The target was 4-hydroxy-4-methyl-2-oxoglutarate aldolase, from unclassified Gammaproteobacteria.

Target sequence: MNTPDLSDKYPDKDFLLDFQSYSRIKSMHGQVSTVFCPDDNSLVREMLSEDGQQKILFVDGVKSENVALLGDNLVELAKENNWRGIIVNGRIRDAEIISKMDIAVFALGTCPRKSNKNNSGKKDIELLVDELTIKPNDWIYADINGILLSDSELEI

Starting nanobody, numbered sequentially along the chain: QVQLQESGGGLVQAGGSLRLSCAASGRIIDKYNHGWFRQAPGTEREFVAAIFPSGGPTYYADSVKGRFTISIDKAKNTVYLQMNSLKPEDTAVYYCAAFTIDNRRMQIQYWGQGTQVTVSS

Modelled complex:
Amino acid sequence: MNTPDLSDKYPDKDFLLDFQSYSRIKSMHGQVSTVFCPDDNSLVREMLSEDGQQKILFVDGVKSENVALLGDNLVELAKENNWRGIIVNGRIRDAEIISKMDIAVFALGTCPRKSNKNNSGKKDIELLVDELTIKPNDWIYADINGILLSDSELEI
Amino acid sequence: QVQLQESGGGLVQAGGSLRLSCAASGRIIDKYNHGWFRQAPGTEREFVAAIFPSGGPTYYADSVKGRFTISIDKAKNTVYLQMNSLKPEDTAVYYCAAFTIDNRRMQIQYWGQGTQVTVSS
């Protein structure tokens, strides 16, 4: 069941828009882990280095256009460590390499500049994205139509 | 009843700085999330910045990122907005707000009365 079908079945669920799919995997769903990381992907690497337990990492870069928060090396790390996929509220790089990879990657766009490495940000916190909150272990349903948010697992 | 009072507005030249203060009555600093909004003539009130308490994340509108900083002084029961590198486009009435999250959305519980900021070119 895709996100339009889920929205029809659960018409009160909130959603995020403008995310694009950058890998071979065009859809995913699962529970989310969160990281807040303005222009610094140190904590993204730290989280992706741990066992992902088939969860989705939601990376909140606050829509920054200054740097990329994810490149091909971190996507490979996510695949190695059992992450289901990654959503970046911001920009990525190495899109030509990521486009061939078998793990879901969603982002707002691309940027060639690498991020800072100063260990700034916060892991495992409630995020505010487009005036909506996303909590650790919320359920996310993502495809090329959008990202649907739920406090609990939906029947698909 | 909670009341919020802004201060620190005024006239400033482009490139200058101002610090807005929002004094809260009662002990609401830890009970609520806090933010700043602004409204220019002929526009809707728009989001500027938010801070989640207990050292939580800060959020900014794209138009003010890197120039504005929101902070809290719990001992003084006060929320601040430090505004640097001001532009004429920042001219507005600035409102502080105390809010909760309900159904994933900001729900403003209290508004301040507003303070005028005017940035001349």

Every structure and outcome here is a computed prediction, and no binding was measured.

## Trial 1: I101T

With I101T in CDR3, binding was expected to increase relative to the starting design. The binder's isoleucine had rested against target T133. Threonine kept that contact and also reached target E126, forming a hydrogen bond. A hydroxyl probably suits this acidic neighbour better than a hydrocarbon does. Although binder G55 lost its backbone hydrogen bond to target K122, this variant became the reference, the best design so far and the base for further mutations.

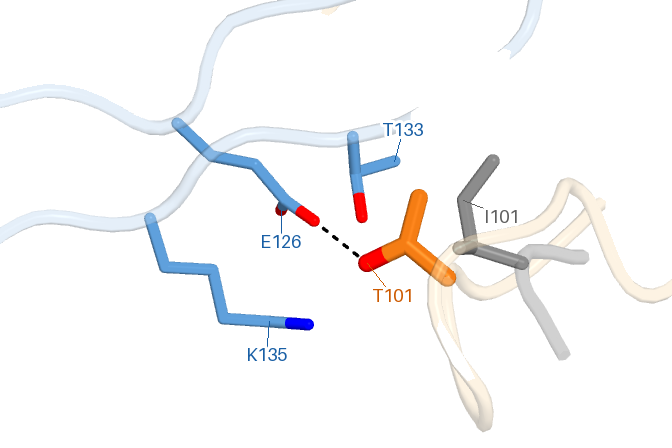
I101T beside target E126, T133 and K135, with the old side chain in gray, the new one in orange and target residues in blue. Here and below, any dashes link polar atoms that lie close in one sampled model; only those that persist from model to model count as bonds in the text.

## Trial 2: H34M/Q109N

The H34M/Q109N binder was predicted to underperform the reference. Neither position 34 in CDR1 nor position 109 in CDR3 touched the target consistently, before or after. Elsewhere, binder G55 regained its bond to target K122, while binder Y59 lost a hydrogen bond to target D60. The effect may have been indirect, and this trial could not assign it to either mutation. Both were dropped.

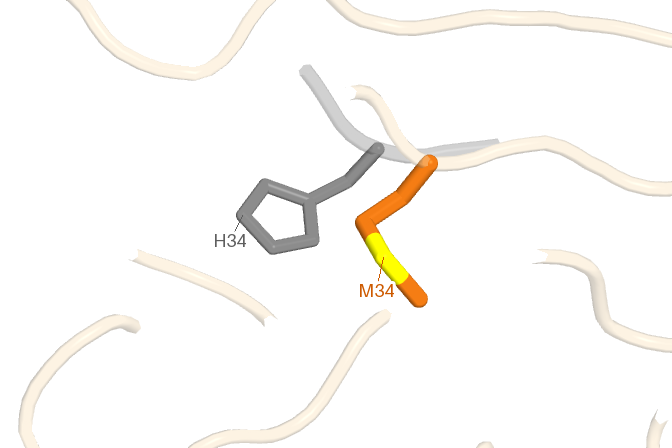
H34M, with no target residue close enough to draw.

## Trial 3: Y59L/R104N

The model suggested that Y59L/R104N left affinity far lower than before. In the reference, Y59 of CDR2 lay against target F36, V62, L127 and L128, and hydrogen-bonded to D60 and the L128 backbone. R104 of CDR3 formed salt bridges with target D138 and D151, bonded to the T133 backbone, and leaned on D14, L132 and L149.

The variant could not be placed reliably on the target. Leucine lacks tyrosine's ring and hydroxyl, and asparagine lacks arginine's reach and charge, so either could have been responsible. The reference stood.

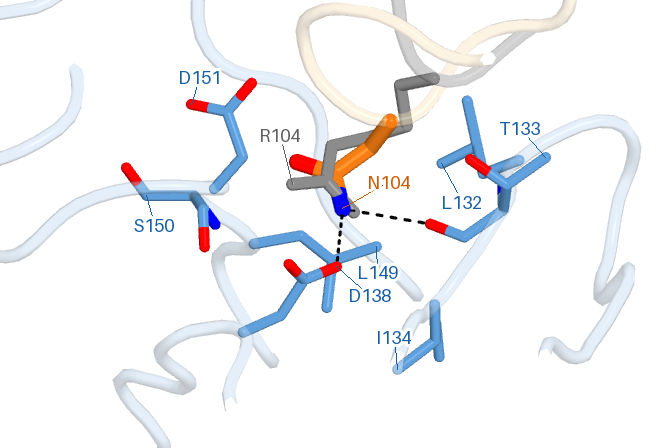
R104N among target L132, T133, I134, D138, L149, S150 and D151.

## Trial 4: R104Y

R104Y appeared severely detrimental to predicted binding. Again no dependable binding arrangement emerged, this time from replacing the arginine alone. Tyrosine is large but neutral, so it cannot form salt bridges with target D138 and D151. Bulk seemed a poor substitute for a flexible, positively charged side chain, and the mutation was discarded.

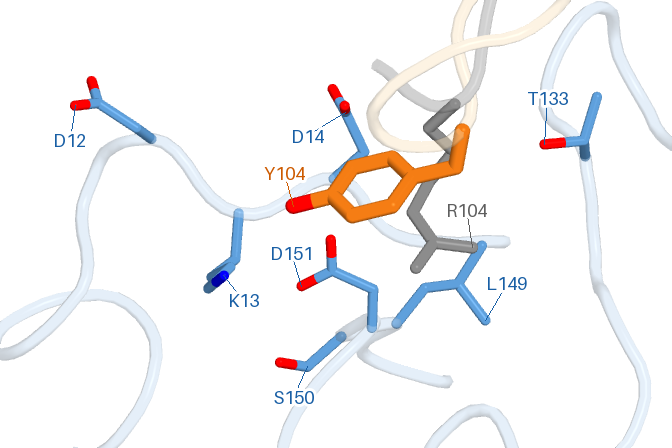
R104Y with target D12, K13, D14, T133, L149, S150 and D151.

## Trial 5: H34M

Against the target, the H34M form was computed to perform on a par with the reference. Like histidine, methionine made no lasting target contact. The bond from binder G55 to target K122 returned without evident benefit, and the mutation was not kept. This suggested that the decline in trial 2 came from Q109N or from the pairing.

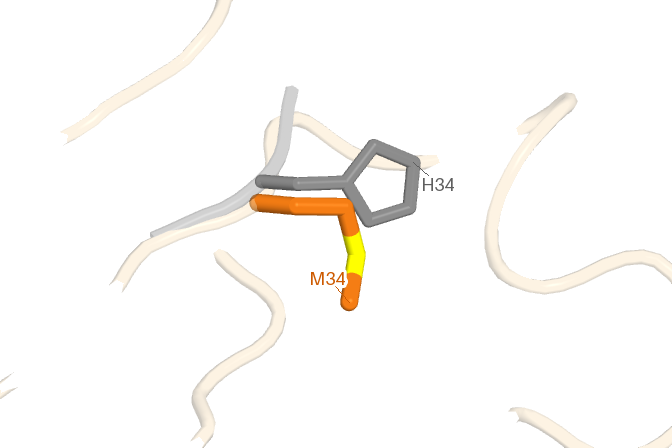
The H34M site, too far from the target for any of its residues to be shown.

## Trial 6: R104K

After R104K, the modelled interface was plausibly less stable. Lysine preserved the salt bridge to target D138, the bonds to T133 and the contact with L149. It lost the bridge to target D151 and the packing against D14 and L132, and it sat near the like charge of target K135.

Positive charge apparently did only part of the job. Arginine's broad guanidinium group can span neighbouring carboxylates more readily than lysine's compact amine, which may explain the difference. The binder kept R104.

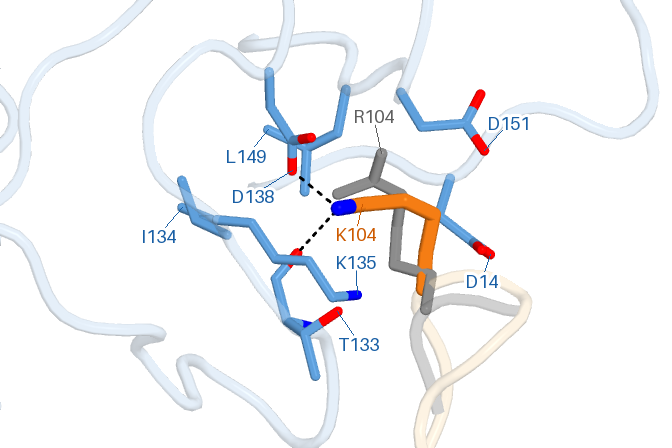
R104K with target D14, T133, I134, K135, D138, L149 and D151.

## Trial 7: P57N/R105K

Once P57N/R105K was introduced, binding was expected to rise above that of the reference. In CDR2, asparagine retained proline's contacts with target F36 and I125 and added a hydrogen bond to the E126 backbone, something proline's side chain cannot offer. In CDR3, lysine reproduced arginine's salt bridge to target D14 and its contact with L132.

Binder T101 stopped packing against target E126 but still hydrogen-bonded to it. The new bond at position 57 was an appealing explanation for the gain, though this trial did not separate the mutations. Both entered the reference.

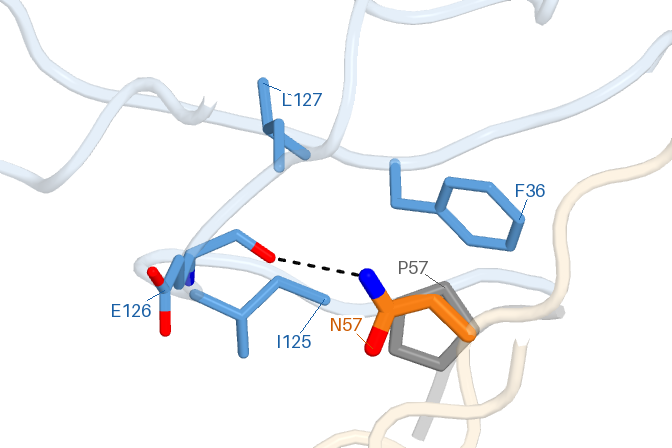
P57N next to target F36, I125, E126 and L127.

## Trial 8: F52L/R104Y

The binder carrying F52L/R104Y fell far short of the reference in the prediction. Leucine at CDR2 position 52 still touched target E126 and L128. Binder Y104 lay against target K13, D14 and L149 and bonded to the backbones of D14 and T133, but the salt bridges to D138 and D151 were gone.

New backbone hydrogen bonds, from binder G55 to target K122 and binder M106 to target E131, did not compensate. Given trial 4, losing the arginine was the likely main cause, while the effect of F52L remained unknown. Neither was retained.

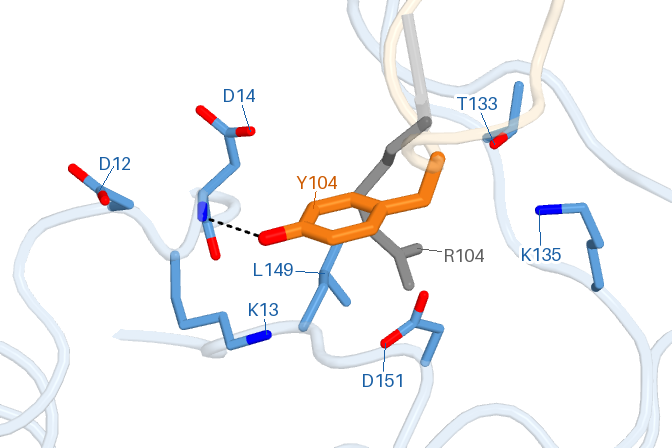
R104Y near target D12, K13, D14, T133, K135, L149 and D151.

## Trial 9: T101I

According to the model, the reversion T101I lowered affinity. Isoleucine still touched target T133, but the hydrogen bond to E126 and a backbone hydrogen bond to K135 disappeared. Binder R104 also ended up near the positive charge of target K135. This echoed trial 1, supporting the idea that a small polar side chain fits here. T101 stayed.

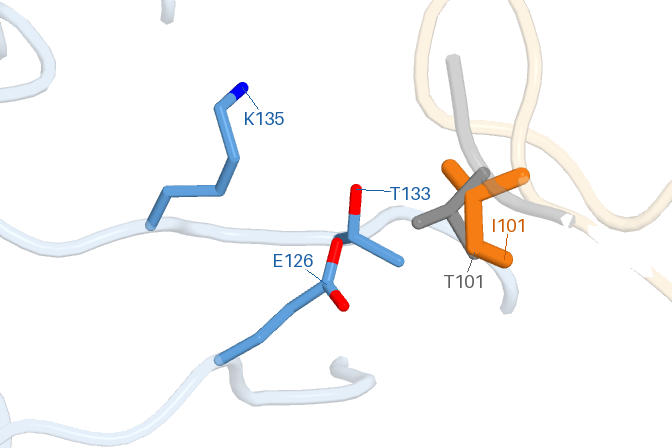
T101I beside target E126, T133 and K135.

## Trial 10: N57P

The reversion N57P looked strongly detrimental to computed binding. Proline still met target F36 and I125, but the hydrogen bond to the E126 backbone was lost. Because binder K105 remained, this trial isolated position 57 and pointed to asparagine as the source of the gain in trial 7. The missing bond was the simplest explanation, though proline's rigidity may also have mattered. N57 was retained.

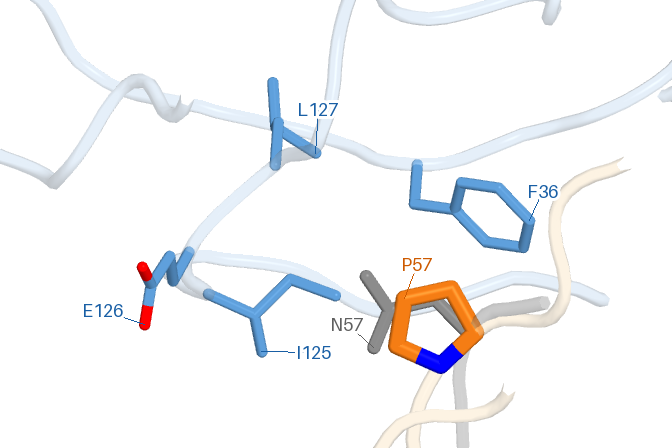
N57P alongside target F36, I125, E126 and L127.

## Trial 11: F52I/M106I

The F52I/M106I form was predicted to perform worse against the target than the reference. Binder F52 had sat against target E126 and L128, whereas isoleucine only grazed them. In CDR3, I106 kept methionine's contacts with target L128 and E131 and added a backbone hydrogen bond with E131. Loss of the aromatic ring's reach seemed the likelier problem, but the mutations were not separated, and the pair was set aside.

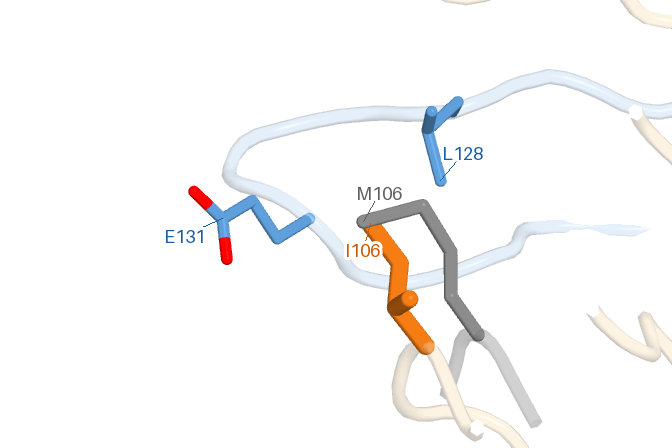
M106I with target L128 and E131.

## Trial 12: G55Q

The predicted interface after G55Q was plausibly less stable. Glycine at this CDR2 position had only brushed target K122 and I125. Glutamine made fuller contact with I125, but binder Y59 lost its hydrogen bond to target D60. Glycine allows backbone shapes that other residues resist, so adding a side chain may have shifted the loop. The reference kept G55.

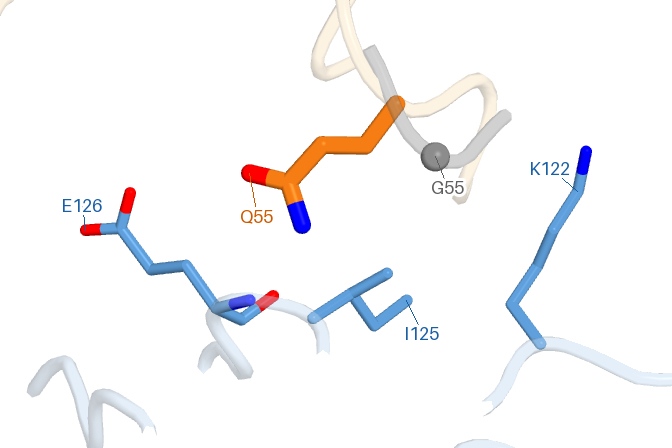
G55Q near target K122, I125 and E126.

## Trial 13: N57P/Y59L

With N57P/Y59L, binding was expected to drop far below that of the reference. The mutations removed the side chains that hydrogen-bonded to target D60 and the backbones of E126 and L128, and the model found no convincing placement for the binder. Since N57P alone had already been very costly, this said little about Y59L itself. Neither was carried forward.

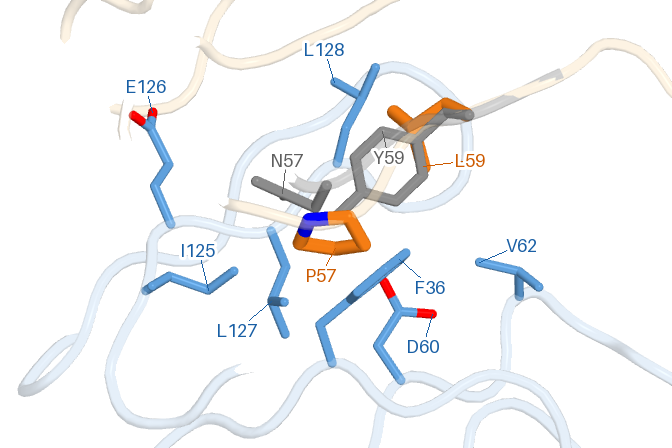
N57P/Y59L laid onto the reference's pose, with target F36, D60, V62, I125, E126, L127 and L128.

## Trial 14: K31E/M106I

The K31E/M106I binder outperformed the reference in the prediction. Position 31 in CDR1 had no persistent target contact as either lysine or glutamate. Binder I106 remained against target L128 but gave up methionine's contact with E131, and the backbone bond seen in trial 11 was absent. The contacts did not explain the improvement, and neither mutation could be credited alone. Both joined the reference.

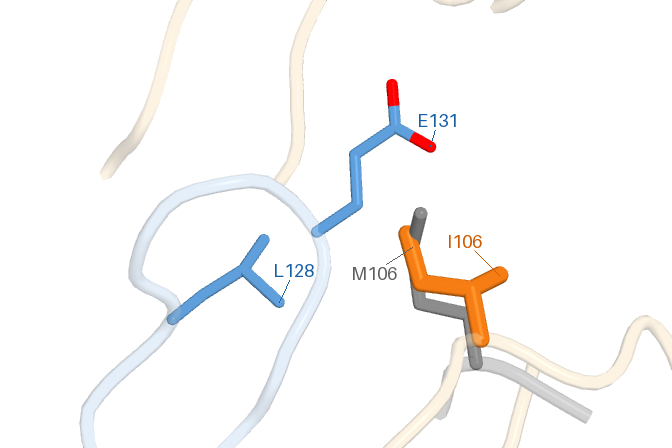
M106I beside target L128 and E131.

## Trial 15: T58A

The model suggested that T58A left affinity about where it was. Threonine in this CDR2 position had only skimmed target F36 and V62, and alanine just reached F36. Despite lying between binder N57 and Y59, the side chain seemed to contribute little. The reference was unchanged.

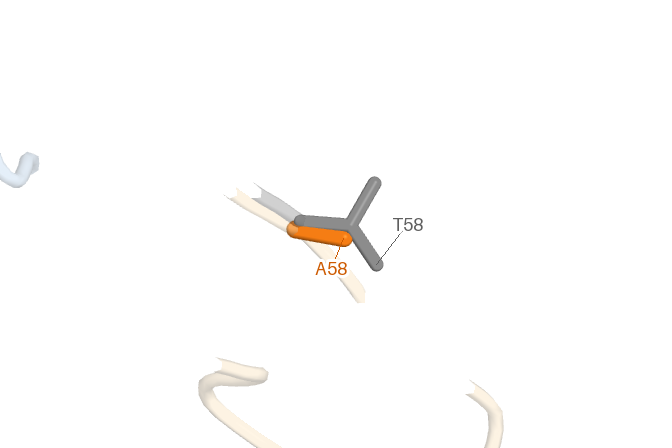
T58A, with no target residue near enough to appear.

## Trial 16: F52W/Y59L

F52W/Y59L appeared highly detrimental to modelled binding. Binder F52 and Y59 had both rested on target L128, and after their replacement the binder's position was too uncertain to read contacts from. Tryptophan may have crowded the site, or leucine may have left the hydrophobic patch poorly covered. Y59L had again featured in a large decline, though always with another mutation. The pair was dropped.

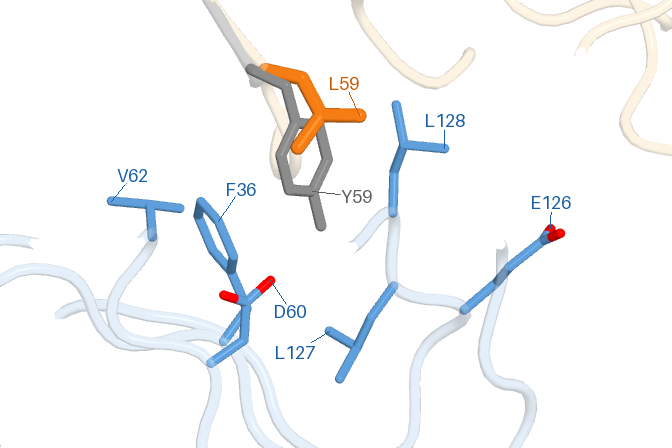
Y59L laid onto the reference's pose, with target F36, D60, V62, E126, L127 and L128.

## Trial 17: G55R/N57S

Against the target, the G55R/N57S form was computed to perform far worse than the reference. Binder R55 gained a salt bridge to target E126. Binder S57 still touched target F36, but lost I125 and the bond to the E126 backbone, perhaps because serine is too short.

Other contacts changed too: binder F52 left target E126, binder Y59 lost its bond to target D60, and binder R104 came near target K135. The new salt bridge apparently could not offset this disruption, so neither mutation was kept.

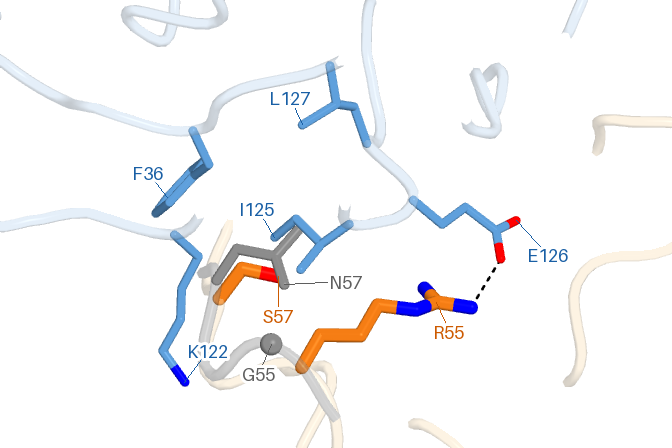
G55R/N57S with target F36, K122, I125, E126 and L127.

## Trial 18: I108P

After I108P, the modelled interface was plausibly more stable. Neither residue at this CDR3 position made sustained contact with the target. However, binder framework residue F47 now settled against target L128 and E131, and binder T101 again packed against target E126. Binder R104 lost its packing against target T133 while keeping its hydrogen bonds there. Proline restricts the backbone and may have held CDR3 in a better-fitting shape. The mutation was kept.

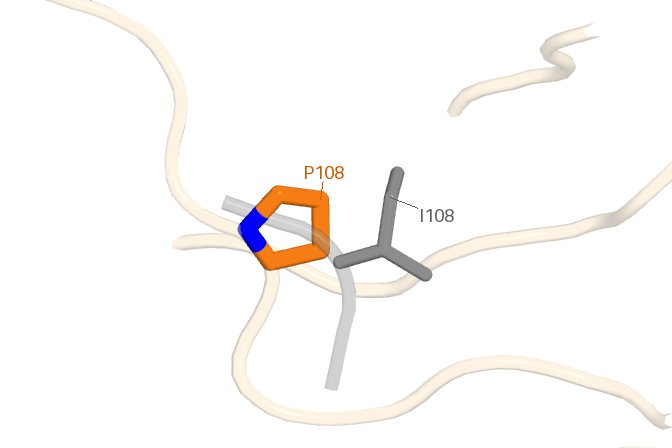
I108P, with no target residue within drawing range.

## The final design

The best design carried K31E/P57N/I101T/R105K/M106I/I108P. It was predicted to bind far better than the starting nanobody, and its interface was modelled with confidence.

Final sequence: QVQLQESGGGLVQAGGSLRLSCAASGRIIDEYNHGWFRQAPGTEREFVAAIFPSGGNTYYADSVKGRFTISIDKAKNTVYLQMNSLKPEDTAVYYCAAFTTDNRKIQPQYWGQGTQVTVSS

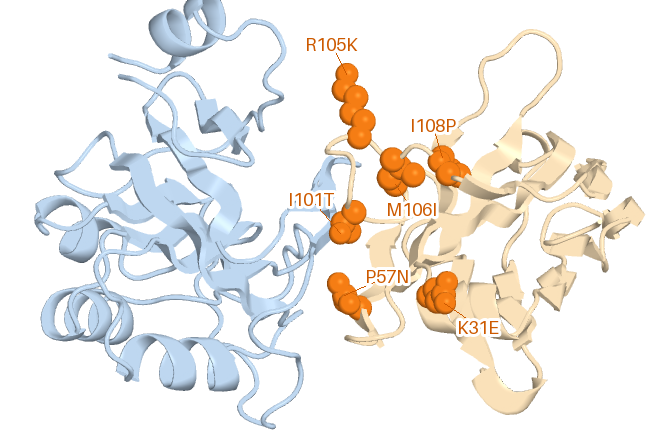
The final complex, with the target in pale blue, the binder in pale orange and side chains that differ from the start as orange spheres.

## What this target wants from a binder

In CDR3, the predictions favored arginine at position 104, bridging target D138 and D151 while bonding to the T133 backbone. They preferred threonine to isoleucine at 101, where a hydroxyl could reach target E126. At binder position 105, either lysine or arginine paired with target D14.

In CDR2, they favored asparagine at 57, bonded to the target E126 backbone. Binder Y59 covered target F36, V62, L127 and L128 while bonding to D60, and binder F47, F52 and I106 also gathered around target L128. Keeping Y59 and F52 looked prudent, although they were only replaced in paired mutations. Away from direct contact, the predictions favored proline at 108, and K31E when combined with M106I.

The changes to avoid, by these predictions, were tyrosine or even lysine at 104, proline and probably serine at 57, and long side chains in place of G55. Extra contacts were no guarantee of better predicted binding, especially when they came at the cost of existing hydrogen bonds or salt bridges.